Student: The target is an Hpt domain-containing protein from Pseudomonadota, with this sequence: MIDLARLGELREEVGSDDLVEAVELFCNEVEETLARIRSEDAGVTIEDFHFLKGSALNIGLSDVGRLCQEAEHEVRDGSLGGLAIQEIEKAFSDSRMALVTELARLNVTGR

The starting minibinder is: HIEERAEEILDEIGEKLEPFGETGELILRLLEKLAEYFIRKAKKAKSEEEQEEIAERMEKLLKIIAKRMIEQLEQN

Folding the sequences together gives this model.
């Protein structure tokens, strides 16, 4: 699910052209962080989920943010499941596709 | 120059992010990349007025993102 109000607030601050670039930078950082976590050599930390949650919520990726918060709690409890990262990755992939659509809509209806 | 403005604001934000350790470092890295975007855009600007507008947008965006991410770190 995409938080359209959050995305719209960001657009008002930077303008339509810069919004697309900013969203791409957030997405690239999320992907890089997920890829590092997935590699097992780096491991996963609470700090990683803090960053992922904040990055996702800034660009309106509410489902990704929720899953990251849940994963953070699981790390604190020592109960992080082996599929948690895969769940986040899928939610991010699905949300990124929706985000591209919403960016196109904002540019068409922009003010 | 916009590079100096970016350095100043990133230093200020970096001080606020220091207590958050690795999370703060990840946030600062993201903000540095965003500043690089605005710096490249300013290099294409043809007037001081346009350069100033780009720098103002950069500073506003960096402050807003930093504020939002710090607020999330301070929540339990």
């Amino acid at each position: 699910m995409i938080d359209l109000a959050r995305l719209g607030e960001l657009r008002e601050e930077v303008g339509s052209d810069d919004l697309v670039e900013a969203v791409e930078l957030f997405c690239n950082e999320v992907e890089e962080t997920l890829a590092r976590i997935r590699s097992e050599d780096a491991g996963v930390t609470i700090e990683d989920f803090h960053f992922l949650k904040g990055s996702a919520l800034n660009i309106g990726l509410s489902d990704v943010g929720r899953l990251c918060q849940e994963a953070e709690h699981e790390v604190r409890d020592g109960s992080l499941g082996g599929l948690a990262i895969q769940e986040i990755e899928k939610a991010f992939s699905d949300s990124r596709m929706a985000l591209v659509t919403e960016l196109a809509r904002l540019n068409v209806t922009g003010r | 120059h916009i590079e100096e403005r970016a350095e100043e604001i990133l230093d200020e934000i970096g001080e606020k992010l220091e207590p958050f350790g690795e999370t703060g470092e990840l946030i600062l890295r993201l903000l540095e990349k965003l500043a690089e975007y605005f710096i490249r855009k300013a290099k294409k600007a043809k007037s001081e007025e346009e350069q100033e507008e780009i720098a103002e947008r950069m500073e506003k965006l960096l402050k807003i993102i930093a504020k939002r991410m710090i607020e999330q770190l301070e929540q339990n």

Tutor: All the structures and binding effects we discuss are predicted by computation, and none is an experimental observation.

Student: What does L26F+R57Y do to the binder?

Tutor: It is predicted to be severely damaging. Originally, Leu26 in the binder's second helix rests on target Phe51, and Arg57 in its third helix forms a salt bridge with target Asp18. Tyrosine cannot supply that charge, but the variant has no reliable pose, so the cause is uncertain. The starting design remains our template, the best design so far.

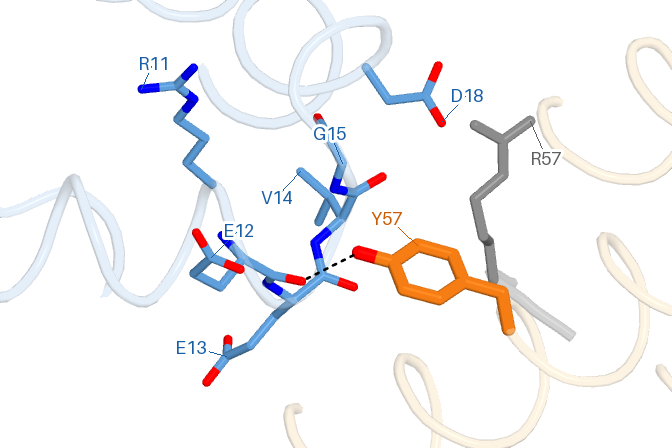
R57Y near target Val14 and Asp18, with the old side chain gray, the new one orange and target residues blue. Dashes in these pictures mark polar contacts in a single prediction; the discussion ignores those that don't recur across predictions.

Student: What about I64K, in the third helix?

Tutor: This variant is predicted to bind better and becomes the template. Lys64 lies against target Glu13, as isoleucine did, while binder Arg57 gains contact with target Val14, and binder Leu61 with Glu13. A positive side chain plausibly suits this acidic neighborhood, although it forms no salt bridge here.

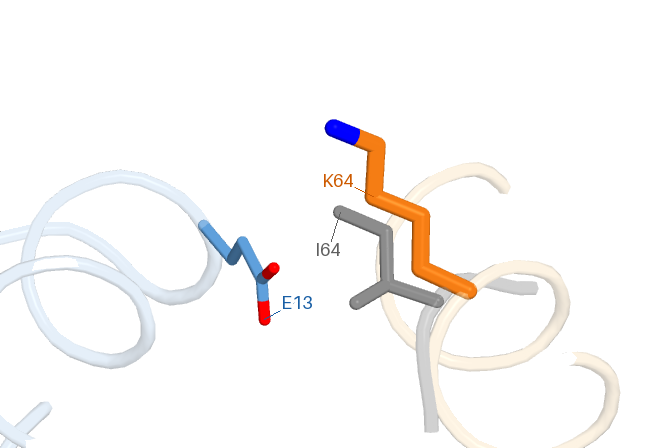
I64K beside target Glu13.

Student: How does L26Y+I65M compare?

Tutor: It underperforms badly in silico, so the template stands. Binder position 26 still touches target Phe51, and position 65 still touches target Phe26. However, binder Glu22 loses its salt bridge to target Arg36 and its packing against Glu47. The bulkier tyrosine may displace that end of the helix, though methionine could also contribute.

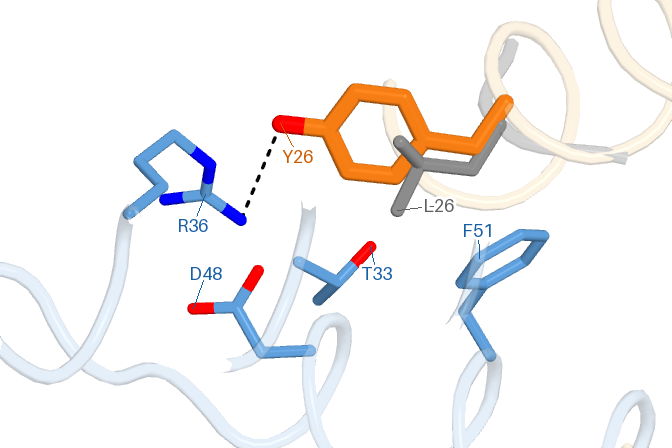
L26Y with target Thr33, Arg36, Asp48 and Phe51.

Student: And L61M+R68Q+L73Y?

Tutor: That is predicted to bind worse and is dropped. Binder Gln68 hydrogen-bonds to target Arg6, relieving a repulsion between arginines, but gives up the salt bridge to Glu13 and the packing on Asn58. Binder Met61 keeps target Val14 but loses Glu13, while Tyr73 stays on target His50. The losses may outweigh the relief.

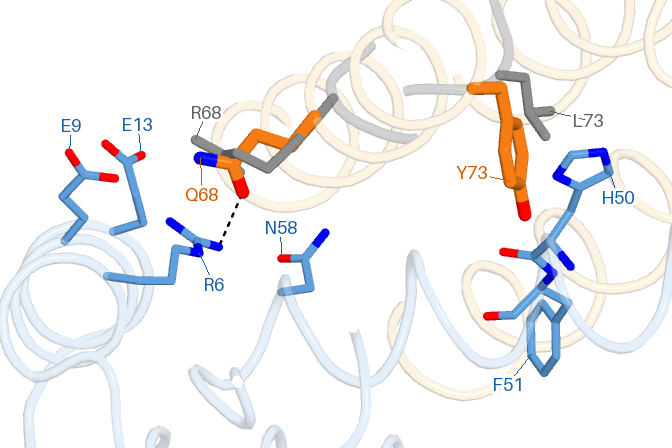
R68Q and L73Y with target Arg6, Glu13, His50 and Asn58.

Student: What happens with L26F+F38M+R68I?

Tutor: Predicted binding is much worse, and we keep the template. Binder Ile68 stays against target Arg6 and Asn58 without arginine's repulsion or salt bridge. Position 38, in the second helix, only grazes the target either way. The new ring at 26 reaches target Glu47 as well as Phe51, but binder Thr23 loses Phe51, which suggests crowding.

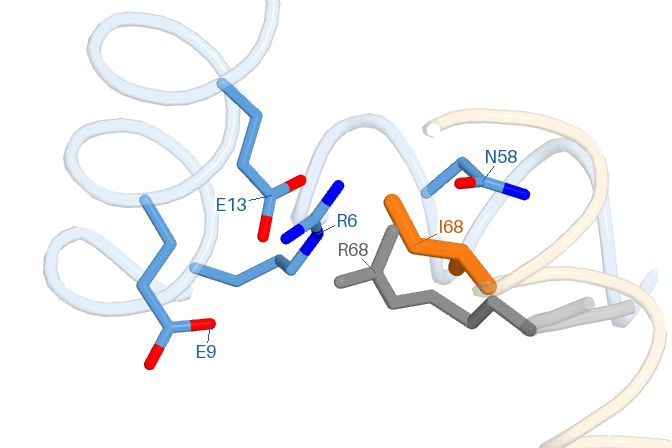
R68I with target Arg6, Glu9, Glu13 and Asn58.

Student: What of M69F+N76S?

Tutor: It outperforms the template in silico and replaces it. In the third helix, Phe69 keeps methionine's contacts with target Phe51 and Gly54 and adds Ser55. Glycine and serine are small, which probably leaves room for a ring. At the binder's tail, Ser76 settles against target His50, which asparagine only brushed, so either substitution could be helping.

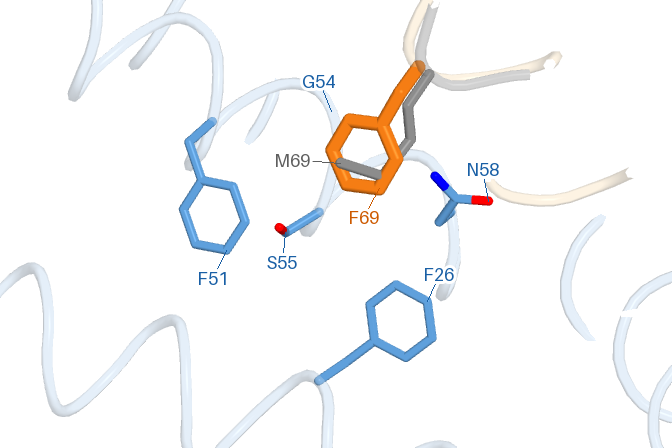
M69F among target Phe26, Phe51, Gly54 and Ser55.

Student: Suppose we make R57K+R68F+Q72D.

Tutor: The combination is predicted to be advantageous and is carried forward. Binder Lys57 stays on target Val14, adding a hydrogen bond to its backbone and a salt bridge to Asp18. Binder Phe68 sacrifices salt bridges to target Glu9 and Glu13, but removes the repulsion with Arg6 and packs against Arg6, Leu57 and Asn58. Binder Asp72 pairs with target Lys53, which glutamine scarcely reached. Each looks sensible, but their contributions cannot be separated.

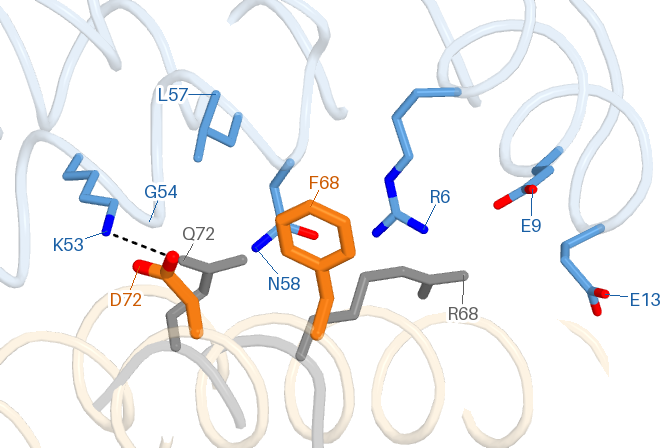
R68F and Q72D with target Arg6, Lys53, Leu57 and Asn58.

Student: How does T23Y+K64R fare?

Tutor: It is predicted to bind far worse and is discarded. Binder Thr23, in the second helix, hydrogen-bonds to the backbone of target Glu47. Tyrosine still touches target His50 and Phe51 but loses that bond, perhaps because its hydroxyl sits too far out. Binder Arg64 gains a salt bridge to target Glu13 while letting go of Glu9.

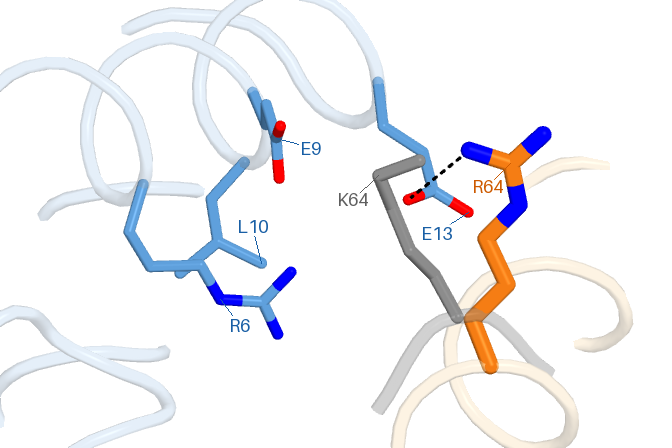
K64R with target Glu9, Leu10 and Glu13.

Student: And L30I+L34Y+I65Q?

Tutor: These are predicted to be very damaging, so the template holds. Binder Ile30 keeps target Phe26 and Glu29 but loses Phe51, as does binder Phe69. Binder Tyr34 adds a hydrogen bond to the backbone of target Ala22, and binder Gln65 adds bonds to Glu13 and Asn58. These apparently cannot compensate for disturbed hydrophobic packing and a polar group against target Phe26.

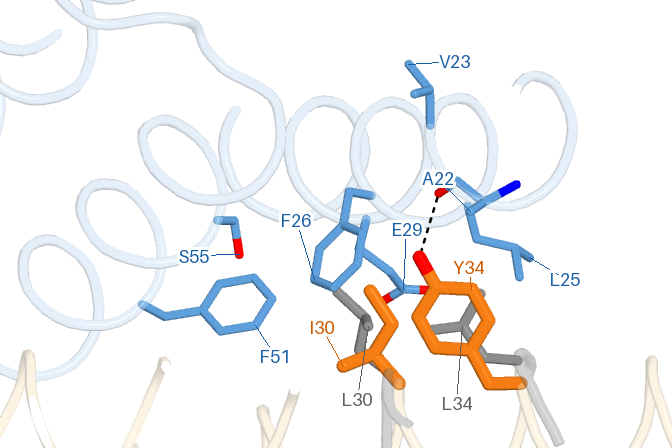
L30I and L34Y with target Ala22, Leu25, Phe26 and Phe51.

Student: What is the effect of E22Y+L26M+I65L?

Tutor: It is predicted to be tolerated, with no real gain, and is not adopted. Binder Tyr22 sheds glutamate's repulsion with target Glu47 and Asp48 and hydrogen-bonds to Arg36. Binder Met26 stays on target Phe51, and Leu65 keeps target Phe26 while adding Asn58. But binder Phe69 loses Phe51, so gains and losses may cancel.

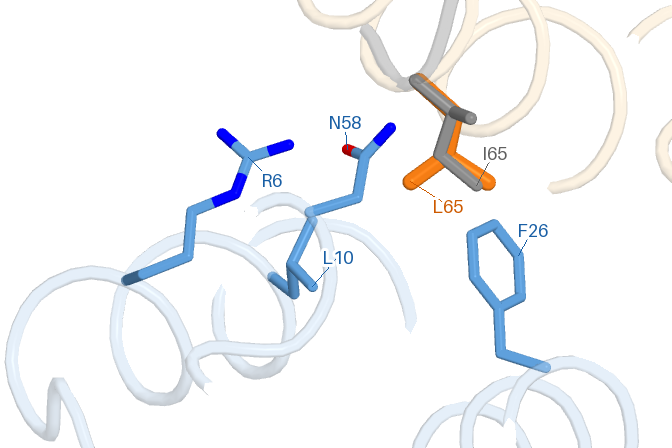
I65L with target Leu10, Phe26 and Asn58.

Student: What about T23N+I27V+K57E?

Tutor: This variant underperforms drastically in silico and is rejected. No dependable pose emerges, so we can only reason from the template. There, binder Thr23 bonds to the backbone of target Glu47, Ile27 covers target Phe51, and Lys57 pairs with target Asp18. Valine shortens that cover, and glutamate would probably repel Asp18.

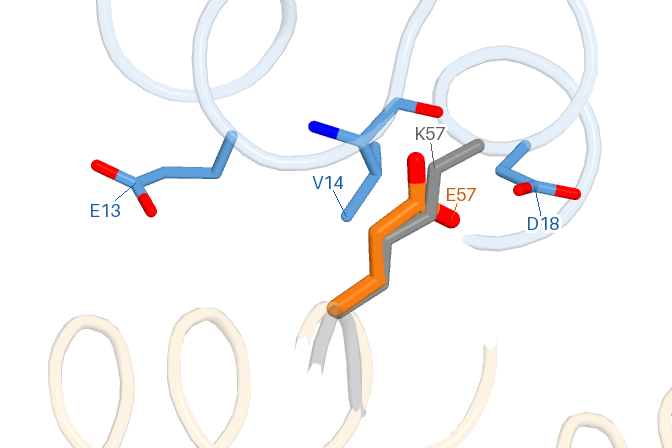
K57E near target Glu13, Val14 and Asp18, with the variant laid onto the earlier design's pose.

Student: How about L26D+Y37F+F68I?

Tutor: The template is predicted to bind far better, so it stays. Binder Asp26 puts a charge against the nonpolar ring of target Phe51, and nearby Thr23 loses its bond to target Glu47. Binder Phe37 lacks the hydroxyl that bonded to target Asp18, and instead packs on Glu21, Ala22 and Leu25. Binder Ile68 loses target Arg6 and Leu57 and only skims Asn58. Any of these could be costly.

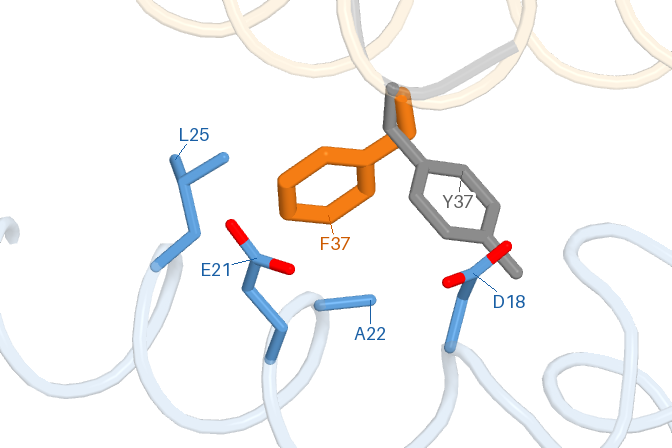
Y37F with target Asp18, Glu21, Ala22 and Leu25, with the old binder laid onto the new pose.

Student: And L26I+L61I+L73Y?

Tutor: It falls far below the template in silico and is set aside. The substituted positions' contacts do not explain why: binder Ile26 keeps target Phe51, Tyr73 keeps target His50, and Ile61 adds target Glu13 to Val14. Elsewhere, binder Glu22, Thr23 and Lys64 lose packing, hinting that the new shapes seat the helices differently.

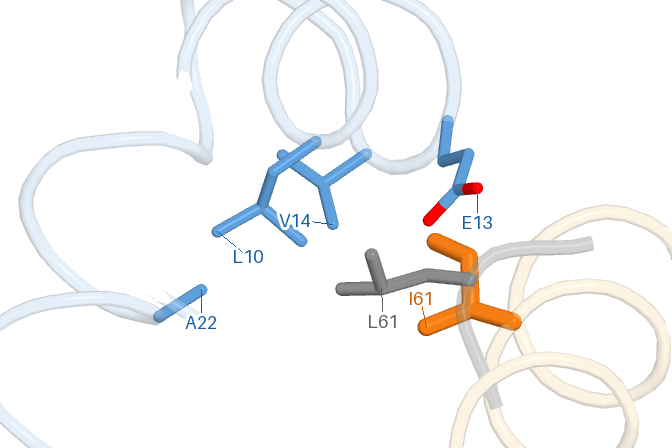
L61I with target Leu10, Glu13 and Val14.

Student: What does R5K+L26M+L34I give?

Tutor: It is predicted to bind better and becomes the template. Position 5, in the binder's first helix, has no steady target contact with either residue. Binder Met26 keeps target Phe51, and Ile34 keeps target Leu25 but loses Ala22. The contacts offer no clear reason for the gain. Flexible methionine may fit well, but it also appeared in a variant with unchanged predicted binding.

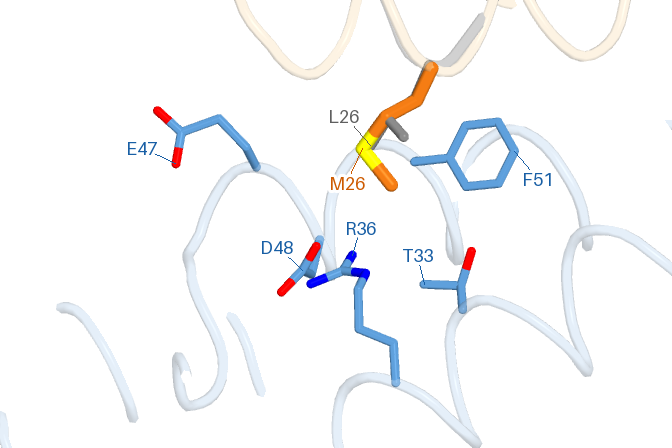
L26M with target Thr33, Arg36, Glu47 and Phe51.

Student: What about K60Q, in the third helix?

Tutor: Predicted binding is essentially unchanged, and lysine is retained. Binder Lys60 rests on target Glu13, whereas glutamine hardly reaches it. Elsewhere, binder Ser76 gains a hydrogen bond to target Lys53, and binder Lys33 loses its salt bridge to target Glu32. The charge at 60 seems dispensable.

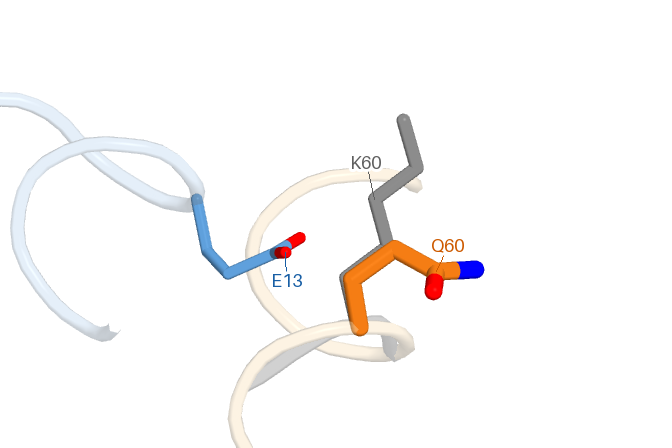
K60Q beside target Glu13.

Student: And Y37K+F69G+D72E?

Tutor: That is predicted to be highly damaging and is not kept. Glycine at binder position 69 removes the ring that touched target Phe26, Phe51, Gly54 and Ser55, probably leaving a cavity, and it tends to destabilize helices. Binder Lys37 meets target Leu25 instead of Asp18 and Glu21. Binder Glu72, despite keeping aspartate's charge, loses the salt bridge to target Lys53.

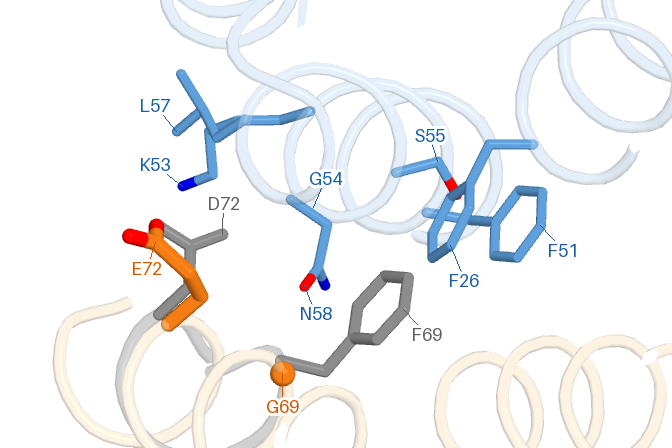
F69G and D72E with target Phe26, Phe51, Lys53 and Gly54.

Student: Which design comes out best overall?

Tutor: The one carrying R5K+L26M+L34I+R57K+I64K+R68F+M69F+Q72D+N76S. It is predicted to bind far better than the starting design, and its modelled interface is confident.

Its sequence is: HIEEKAEEILDEIGEKLEPFGETGEMILRLLEKIAEYFIRKAKKAKSEEEQEEIAEKMEKLLKKIAKFFIEDLEQS

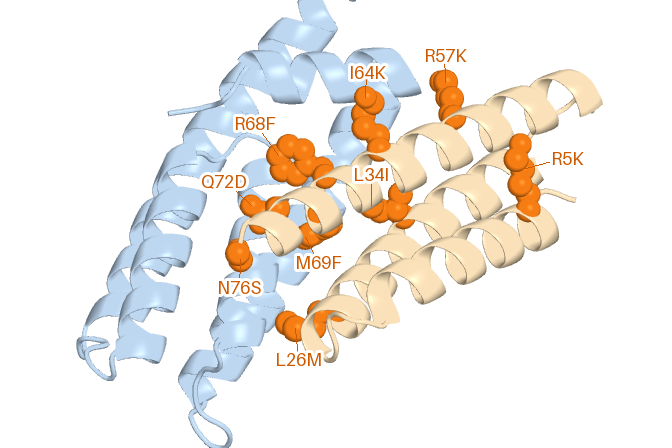
The final complex, with the target pale blue, the binder pale orange and side chains that differ from the start as orange spheres.

Student: So what does this target want from a binder?

Tutor: The predictions favor a hydrophobic center covering target Phe26 and Phe51, supplied by binder Met26, Ile27, Leu30, Ile65 and Phe69. Beside it, binder Ile34 meets target Leu25, Leu61 meets target Val14, Phe68 meets target Leu57 and Asn58, and Leu73 meets target His50.

Around that center, they favor complementary charges: binder lysines at 33 for target Glu29 and Glu32, at 41 and 57 for Asp18, and at 64 for Glu13, plus aspartate at 72 for target Lys53. They also favor keeping the hydrogen bonds from binder Thr23 to the backbone of target Glu47 and from binder Tyr37 to target Asp18.

The predictions argue against aromatic, acidic or beta-branched residues at binder position 26, losing the positive charge at 57, a polar residue at 65 and glycine at 69. Because most substitutions come in groups, these preferences are inferences, and only lysine at 64 shows a predicted benefit on its own.